# Shaping a minibinder for a bacterial HIT domain-containing protein

The target is a HIT domain-containing protein from bacteria.

Target sequence: MTDCVFCKIIKGDIPCAKVYEDDDVLAFDDIHPMAPVHVILIPKNHIATLMDVDASHTDIAGRLIAAAQHVAKIKKVADGGFRAVFNCNADGGQVVFHLHMHLLGGRKLEDQLG

Starting binder sequence: SRAEREARYEKRFLAILREYLKGNGGLFNLEAFLKVIDKKVTDPEERAFAKMLAREFNYQMHGNSRAAYGNQQ

Structure prediction before any mutation:
Amino acid sequence: MTDCVFCKIIKGDIPCAKVYEDDDVLAFDDIHPMAPVHVILIPKNHIATLMDVDASHTDIAGRLIAAAQHVAKIKKVADGGFRAVFNCNADGGQVVFHLHMHLLGGRKLEDQLG
Amino acid sequence: SRAEREARYEKRFLAILREYLKGNGGLFNLEAFLKVIDKKVTDPEERAFAKMLAREFNYQMHGNSRAAYGNQQ
């Protein structure tokens, strides 16, 4: 594919199992889940990496965190707990260059992060 | 034109992918999906293009998913 896969999901060209959506954020189930709950949260505006967030993207981080609270309630992991992860660039393991948060939960997650 | 053919191929690829994900509980397995392409796409040029798209889709989504969770070694 020559275009961003997450932008295609936002446009509806690639289907997704939608969990939450507002004017700025889309959240959907990962198709290769690494935990019983694995949700991807993305800004609808294409921002390539966490390092590309600047003043013109005011409050996108806050909107992603607010959406994560909604997702955690929907998936019933708010009380038991979850991990929210941003990966940035190659050493961070980023593969899709559209800013996204992983929300992982639904089991006890391992302590080692790296 | 080639551009028009590839646009048509991609549109059909996305339709096949949509049906597969619906029928597979929203999960994706590359080897199984390649067999679906073999069954549904008879034109060799289109089939090769669709398999290229499937491999790229798998690379991005599978790599992205594994990276979300730390090394389990």
């Amino acid at each position: 594919m020559t275009d961003c896969v997450f932008c295609k999901i936002i446009k509806g060209d690639i289907p997704c199992a939608k969990v939450y959506e507002d004017d700025d954020v889309l959240a959907f189930d990962d198709i290769h889940p690494m935990a019983p709950v694995h949700v991807i949260l993305i800004p609808k505006n294409h921002i390539a990496t966490l390092m590309d967030v600047d003043a013109s993207h005011t409050d996108i981080a806050g909107r992603l965190i607010a959406a994560a609270q909604h997702v955690a309630k929907i998936k019933k992991v708010a009380d038991g707990g979850f991990r929210a992860v941003f990966n940035c660039n190659a050493d961070g393991g980023q593969v899709v260059f559209h800013l996204h948060m992983h929300l992982l939960g639904g089991r006890k997650l391992e302590d080692q992060l790296g | 034109s080639r551009a028009e053919r590839e646009a048509r191929y991609e549109k059909r690829f996305l339709a096949i992918l949509r049906e597969y994900l619906k029928g597979n509980g929203g999960l994706f397995n590359l080897e199984a999906f390649l067999k679906v392409i073999d069954k549904k796409v008879t034109d060799p040029e289109e089939r090769a293009f669709a398999k290229m798209l499937a491999r790229e889709f798998n690379y991005q989504m599978h790599g992205n998913s594994r990276a979300a969770y730390g090394n389990q070694q």

Every structure and outcome here comes from computer prediction, with nothing measured in a lab.

## 1. What does N58→H do in the binder's third helix?

It is predicted to boost binding, so H58 enters the running best. Asparagine and histidine alike only graze the target's H32. Elsewhere, the binder's L17 gains a contact with the target's I14, which may reflect a small shift in how the binder sits. The contacts at position 58 itself do not explain the gain.

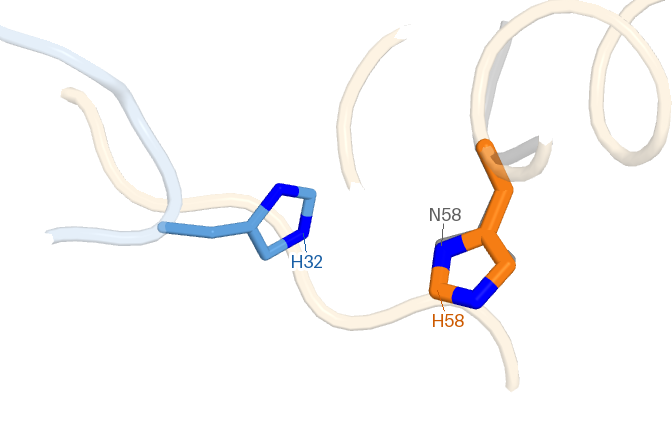
N58→H beside the target's H32, with the old side chain in gray, the new one in orange and target residues in blue. The close-ups each come from a single predicted structure, whose polar contacts are dashed; the description keeps to bonds found in a majority of the models.

## 2. How does L14→D fare in the first helix?

Predicted binding is far weaker than for the running best, and leucine stays. The binder's L14 rests against the target's K8 and I14, whereas the aspartate variant cannot be placed on the target with confidence. An acid might seem a natural partner for lysine, but it probably costs more to lose the hydrophobic contact and put a charge beside isoleucine.

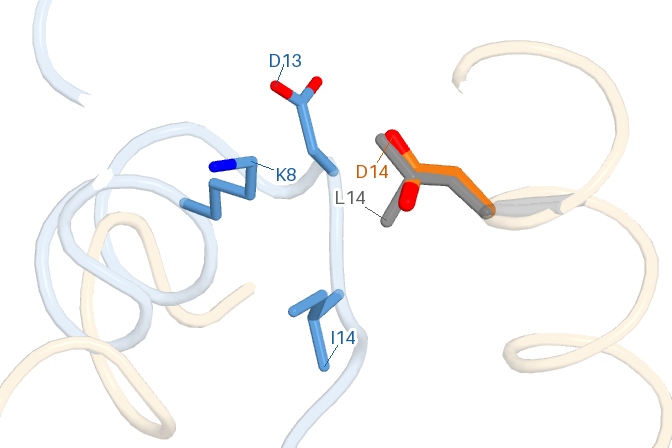
L14→D laid onto the earlier design's pose, with the target's K8, D13 and I14.

## 3. What follows from S65→M in the third helix?

The change is expected to hurt and is dropped. The binder's serine hydrogen-bonds to the target's D30 and lies against its H32. Methionine's longer side chain cannot donate that bond and may not fit the space. Since the variant has no reliable pose, this reading rests on the serine's contacts alone.

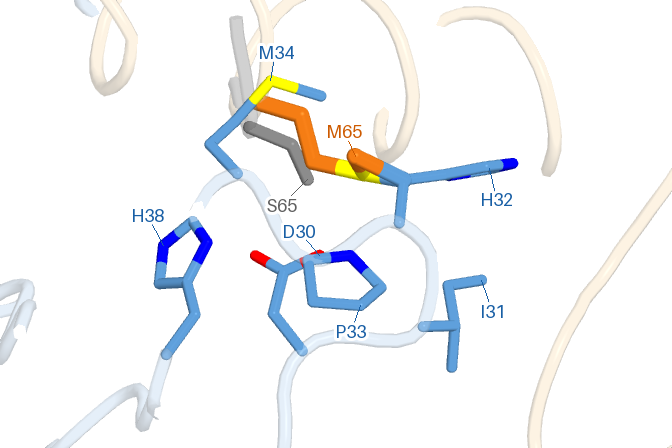
S65→M with the target's D30, I31, H32, P33, M34 and H38.

## 4. Does Q60→L, also in the third helix, help or hurt?

It is expected to help, and L60 joins H58 in the running best. Glutamine only brushes the target's V5, V95 and V96, while leucine settles against V5 and V96. Valine side chains offer an amide no hydrogen-bond partner, so a nonpolar residue is plausibly the better match. The binder's E10 also picks up a hydrogen bond to the target's T2.

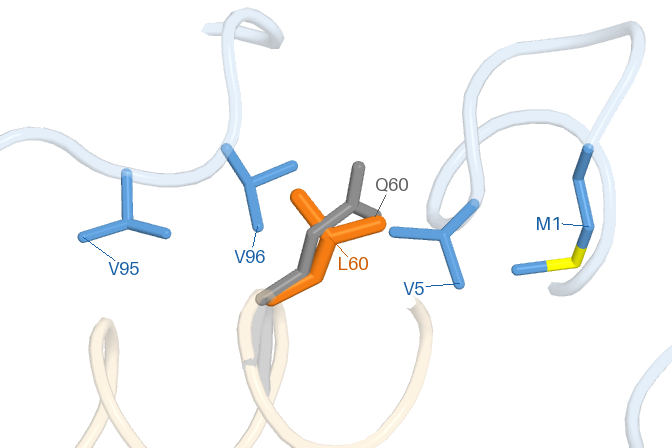
Q60→L with the target's M1, V5, V95 and V96.

## 5. What is the effect of E10→T in the first helix?

This change is predicted to diminish binding sharply, so glutamate remains. The binder's E10 forms a salt bridge with the target's K8, leans on its M1 and T2, and hydrogen-bonds to both the side chain and backbone of T2. With threonine, no dependable pose emerges. A short, neutral side chain likely lacks both the reach and the charge to maintain this network.

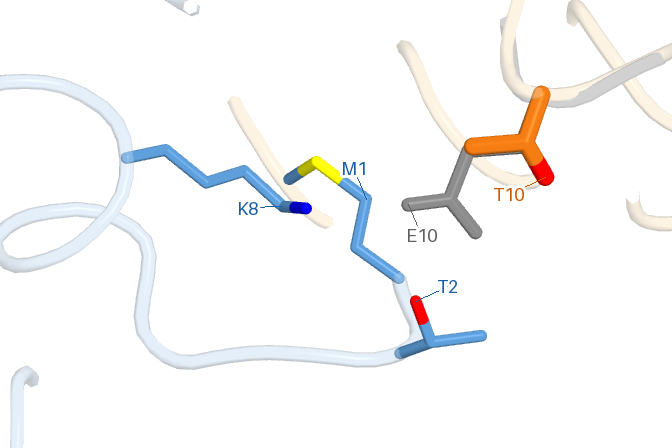
E10→T laid onto the earlier design's pose, with the target's M1, T2 and K8.

## 6. How does the third helix take S65→N?

Predicted binding is weaker, and the running best keeps serine. Asparagine preserves the hydrogen bond to the target's D30 and the contact with H32, adds a bond to the H32 backbone, and reaches M34 and H38.

However, the binder's Y69 loses its contacts with the target's L109 and E110, including a hydrogen bond to the E110 backbone. The larger residue may nudge the end of the helix out of place, so that local gains come at a greater cost nearby.

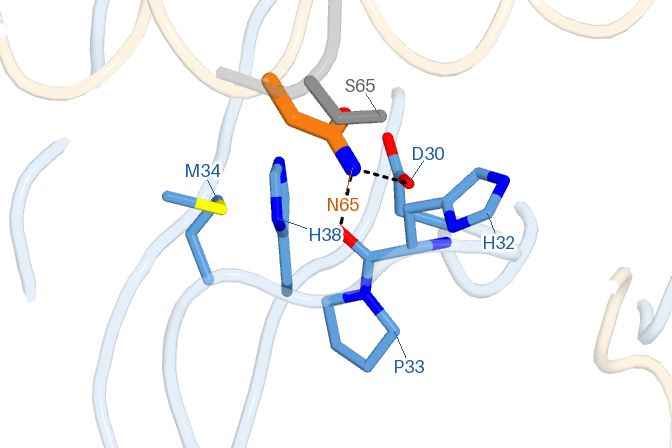
S65→N with the target's D30, H32, P33, M34 and H38.

## 7. What happens with F28→V in the loop after the first helix?

Valine is expected to hurt here and is not kept. The binder's F28 lies against the target's H32 and hydrogen-bonds to it through its own backbone, while V28 hardly reaches that histidine. Contacts from the binder's Y59 and L60 to the target's V95 and V5, respectively, also disappear. The large aromatic side chain probably helps seat both the loop and the binder as a whole.

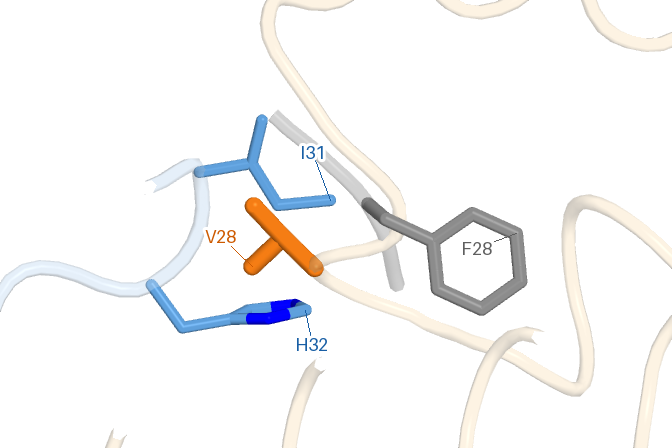
F28→V beside the target's I31 and H32.

## 8. What does L14→R do in the first helix?

It is predicted to diminish binding greatly, so leucine stays. In place of leucine's contacts with the target's K8 and I14, the prediction offers no trustworthy pose. Arginine could be repelled by that lysine, but aspartate fares badly too. The inference that fits both is that this spot favors a hydrophobic side chain over a charge of either sign.

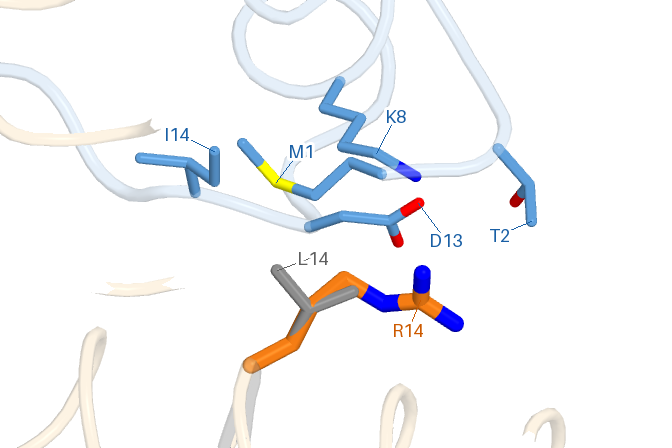
L14→R laid onto the earlier design's pose, with the target's M1, T2, K8, D13 and I14.

## 9. How does L60→V in the third helix compare?

Predicted binding weakens, and L60 is retained. Where leucine presses against the target's V5 and V96, valine only skims V5, V95 and V96. The binder also loses E10's hydrogen bond to target T2, F57's contact with target M1 and Y59's with target V95. Taken with the glutamine result, this suggests that position 60 needs length as well as nonpolar character.

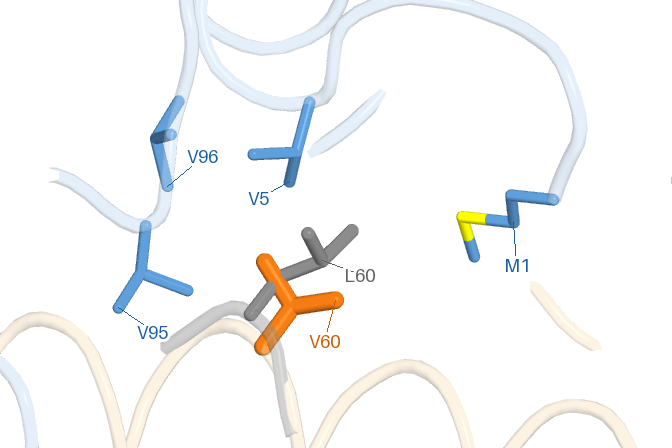
L60→V with the target's M1, V5, V95 and V96.

## 10. What comes of S65→Y in the third helix?

This change is expected to hurt, leaving the running best as it is. Tyrosine trades serine's interactions with the target's D30 and H32 for a contact with M34. The binder's F28 loses its backbone hydrogen bond to target H32, and its Y69 pulls away from target R107 and L109. Methionine, asparagine and tyrosine differ in chemistry but are all larger than serine, which points to limited room.

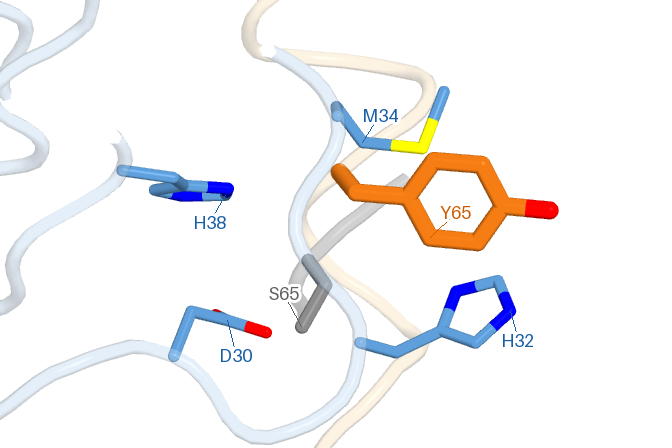
S65→Y with the target's D30, H32, M34 and H38.

## 11. How does G26→F fare in the loop after the first helix?

Predicted binding is far stronger, and F26 is carried forward with H58 and L60. Glycine makes only glancing contact with the target's I31, whereas phenylalanine covers its P15, C16 and A17. The binder's L27 also gains a contact with target P33, and its F28 forms a backbone-to-backbone hydrogen bond with target I31.

The ring likely buries a largely nonpolar patch that glycine leaves open. Replacing a flexible glycine may also steady the loop.

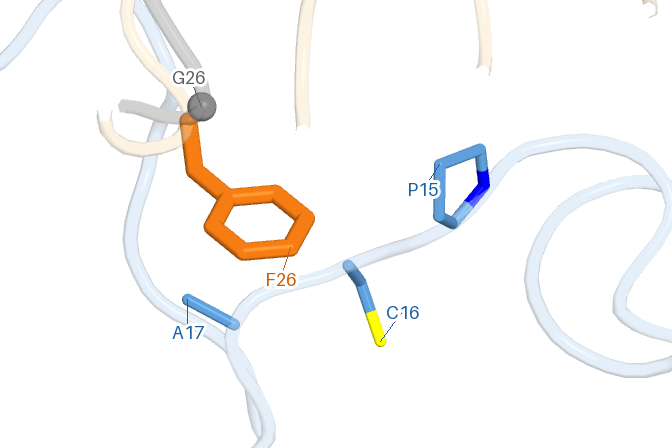
G26→F with the target's P15, C16 and A17.

## 12. Does F57→A in the third helix help or hurt?

It is expected to hurt a great deal, and phenylalanine stays. The binder's F57 sits among the target's M1, V5, I14 and I31, a hydrophobic cluster drawn from separate stretches of the chain. Alanine keeps just a faint touch on M1. Its methyl group presumably leaves a cavity where the ring would sit.

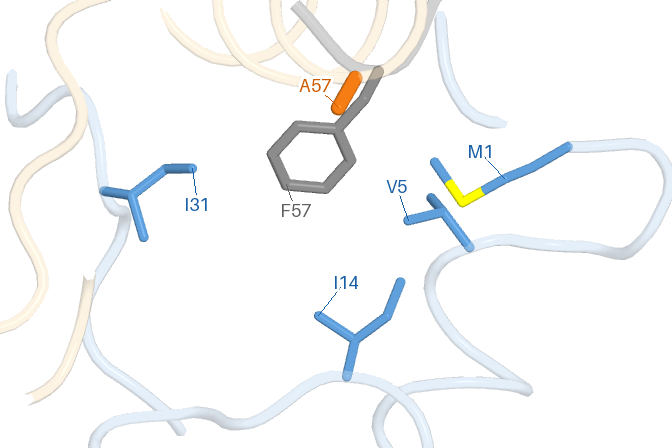
F57→A with the target's M1, V5, I14 and I31.

## 13. What about E56→M, next door in the same helix?

The change is predicted to diminish binding and is set aside. Glutamate hydrogen-bonds to the backbone of the target's M1. Methionine instead rests against that residue, as the binder's F13 now does too. Meanwhile, the binder's E10 loses its contact with target M1 and its hydrogen bonds to target T2. The added hydrophobic contact seems a poor exchange for polar bonds at the start of the target's chain.

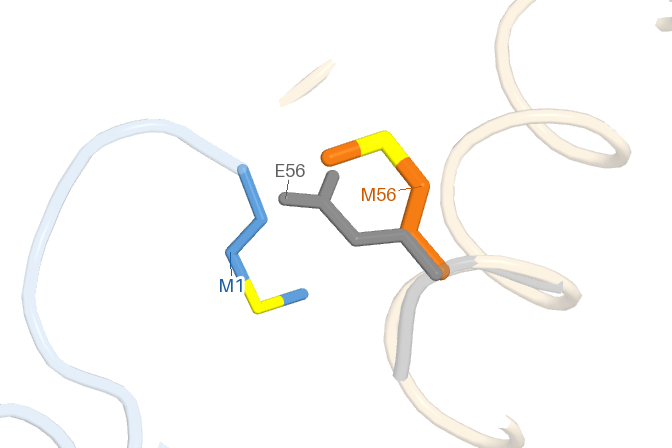
E56→M beside the target's M1.

## 14. What does A68→L do at the end of the third helix?

Predicted binding is about the same, so the running best keeps alanine. Alanine touches the target's H102, and leucine extends that contact to V85 and L104. In return, the binder loses S65's contact with target H32, A67's backbone hydrogen bond to target N87 and Y69's contact with target L109. The gains and losses appear to cancel.

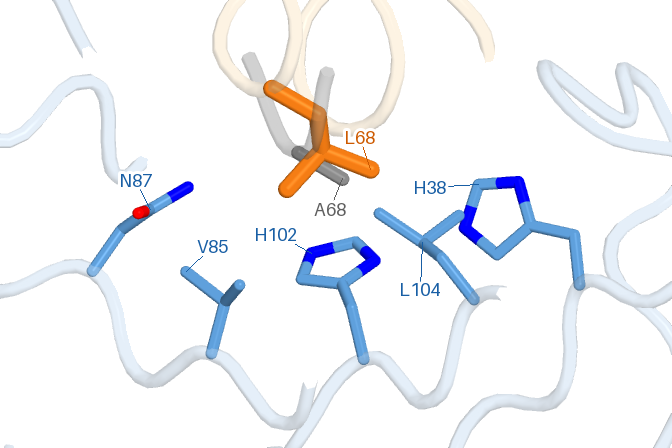
A68→L with the target's H38, V85, N87, H102 and L104.

## 15. What is the effect of M61→V in the third helix?

Predicted binding is weaker with valine, so methionine remains. The binder's M61 reaches the target's V5, F6 and I31, while V61 meets only I31. A long, flexible side chain can probably follow this hydrophobic surface farther than a short, branched one. Valine is also generally less suited to helices, which may add to the cost.

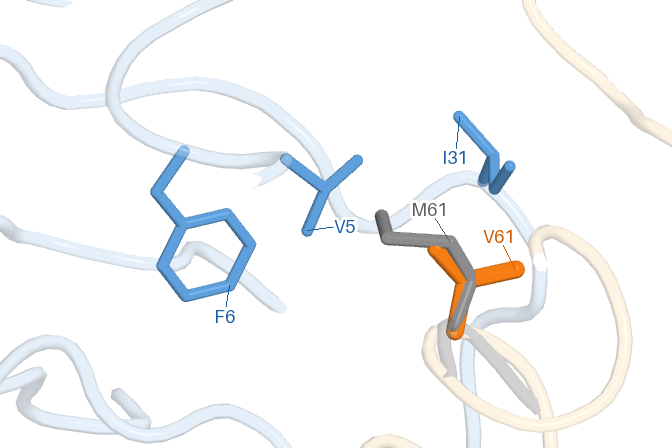
M61→V with the target's V5, F6 and I31.

## 16. How does the first helix take L14→T?

Threonine is expected to hurt and is not adopted. Leucine's contact with the target's I14 gives way to a marginal one with D13. The binder's E56 gains a contact with target M1, but its E10 loses touch with M1 and no longer hydrogen-bonds to target T2. The penalty is milder than with aspartate or arginine, though the running best has since changed. All three results suggest a need for hydrophobic bulk here.

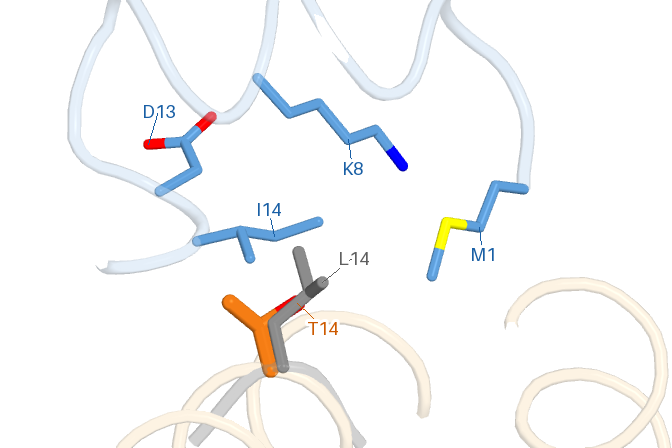
L14→T with the target's M1, K8, D13 and I14.

## 17. What happens with F26→Y in the loop after the first helix?

Predicted binding is essentially unchanged, and F26 stays. Both rings lie across the target's P15, C16 and A17. The aromatic surface they share seems to be what matters, with tyrosine's hydroxyl bringing no clear benefit or cost.

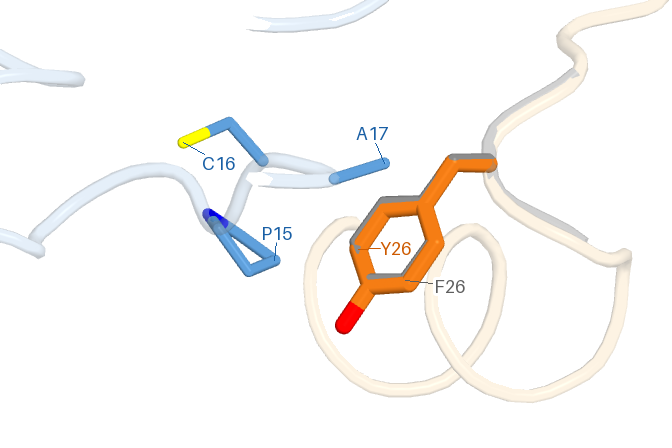
F26→Y with the target's P15, C16 and A17.

## What this target wants from a binder

The best design overall carries G26→F, N58→H and Q60→L, and its predicted binding is far stronger than that of the starting design.

Final binder sequence: SRAEREARYEKRFLAILREYLKGNGFLFNLEAFLKVIDKKVTDPEERAFAKMLAREFHYLMHGNSRAAYGNQQ

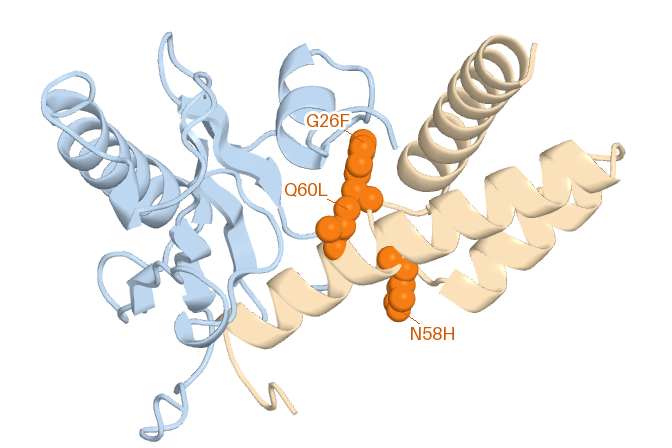
The whole final complex, with the target in pale blue, the binder in pale orange and the side chains that differ from the start as orange spheres.

The predictions favor hydrophobic side chains long enough to reach the target's nonpolar surfaces. The binder's F57 and M61 fill the region around target V5 and I31, its L14 covers target I14, and its L60 meets target V96. In the binder's loop, an aromatic ring at position 26, over target P15 to A17, brings the largest predicted gain, with phenylalanine and tyrosine about equal. Phenylalanine is preferred to valine at binder position 28, and histidine to asparagine at 58, although the reason for the latter is unclear.

Around these contacts, the predictions favor specific polar partners. Glutamates at binder positions 10 and 56 engage the start of the target's chain, with E10 also pairing with target K8. A small serine at position 65 bonds to target D30 while apparently leaving the binder's Y69 free to lie along target R107, L109 and E110. Alanine is enough at binder position 68.

The changes to avoid in the binder, by these predictions, are a charged or small polar residue at 14, shorter side chains at 28, 57, 60 or 61, extra bulk at 65, and the loss of either glutamate.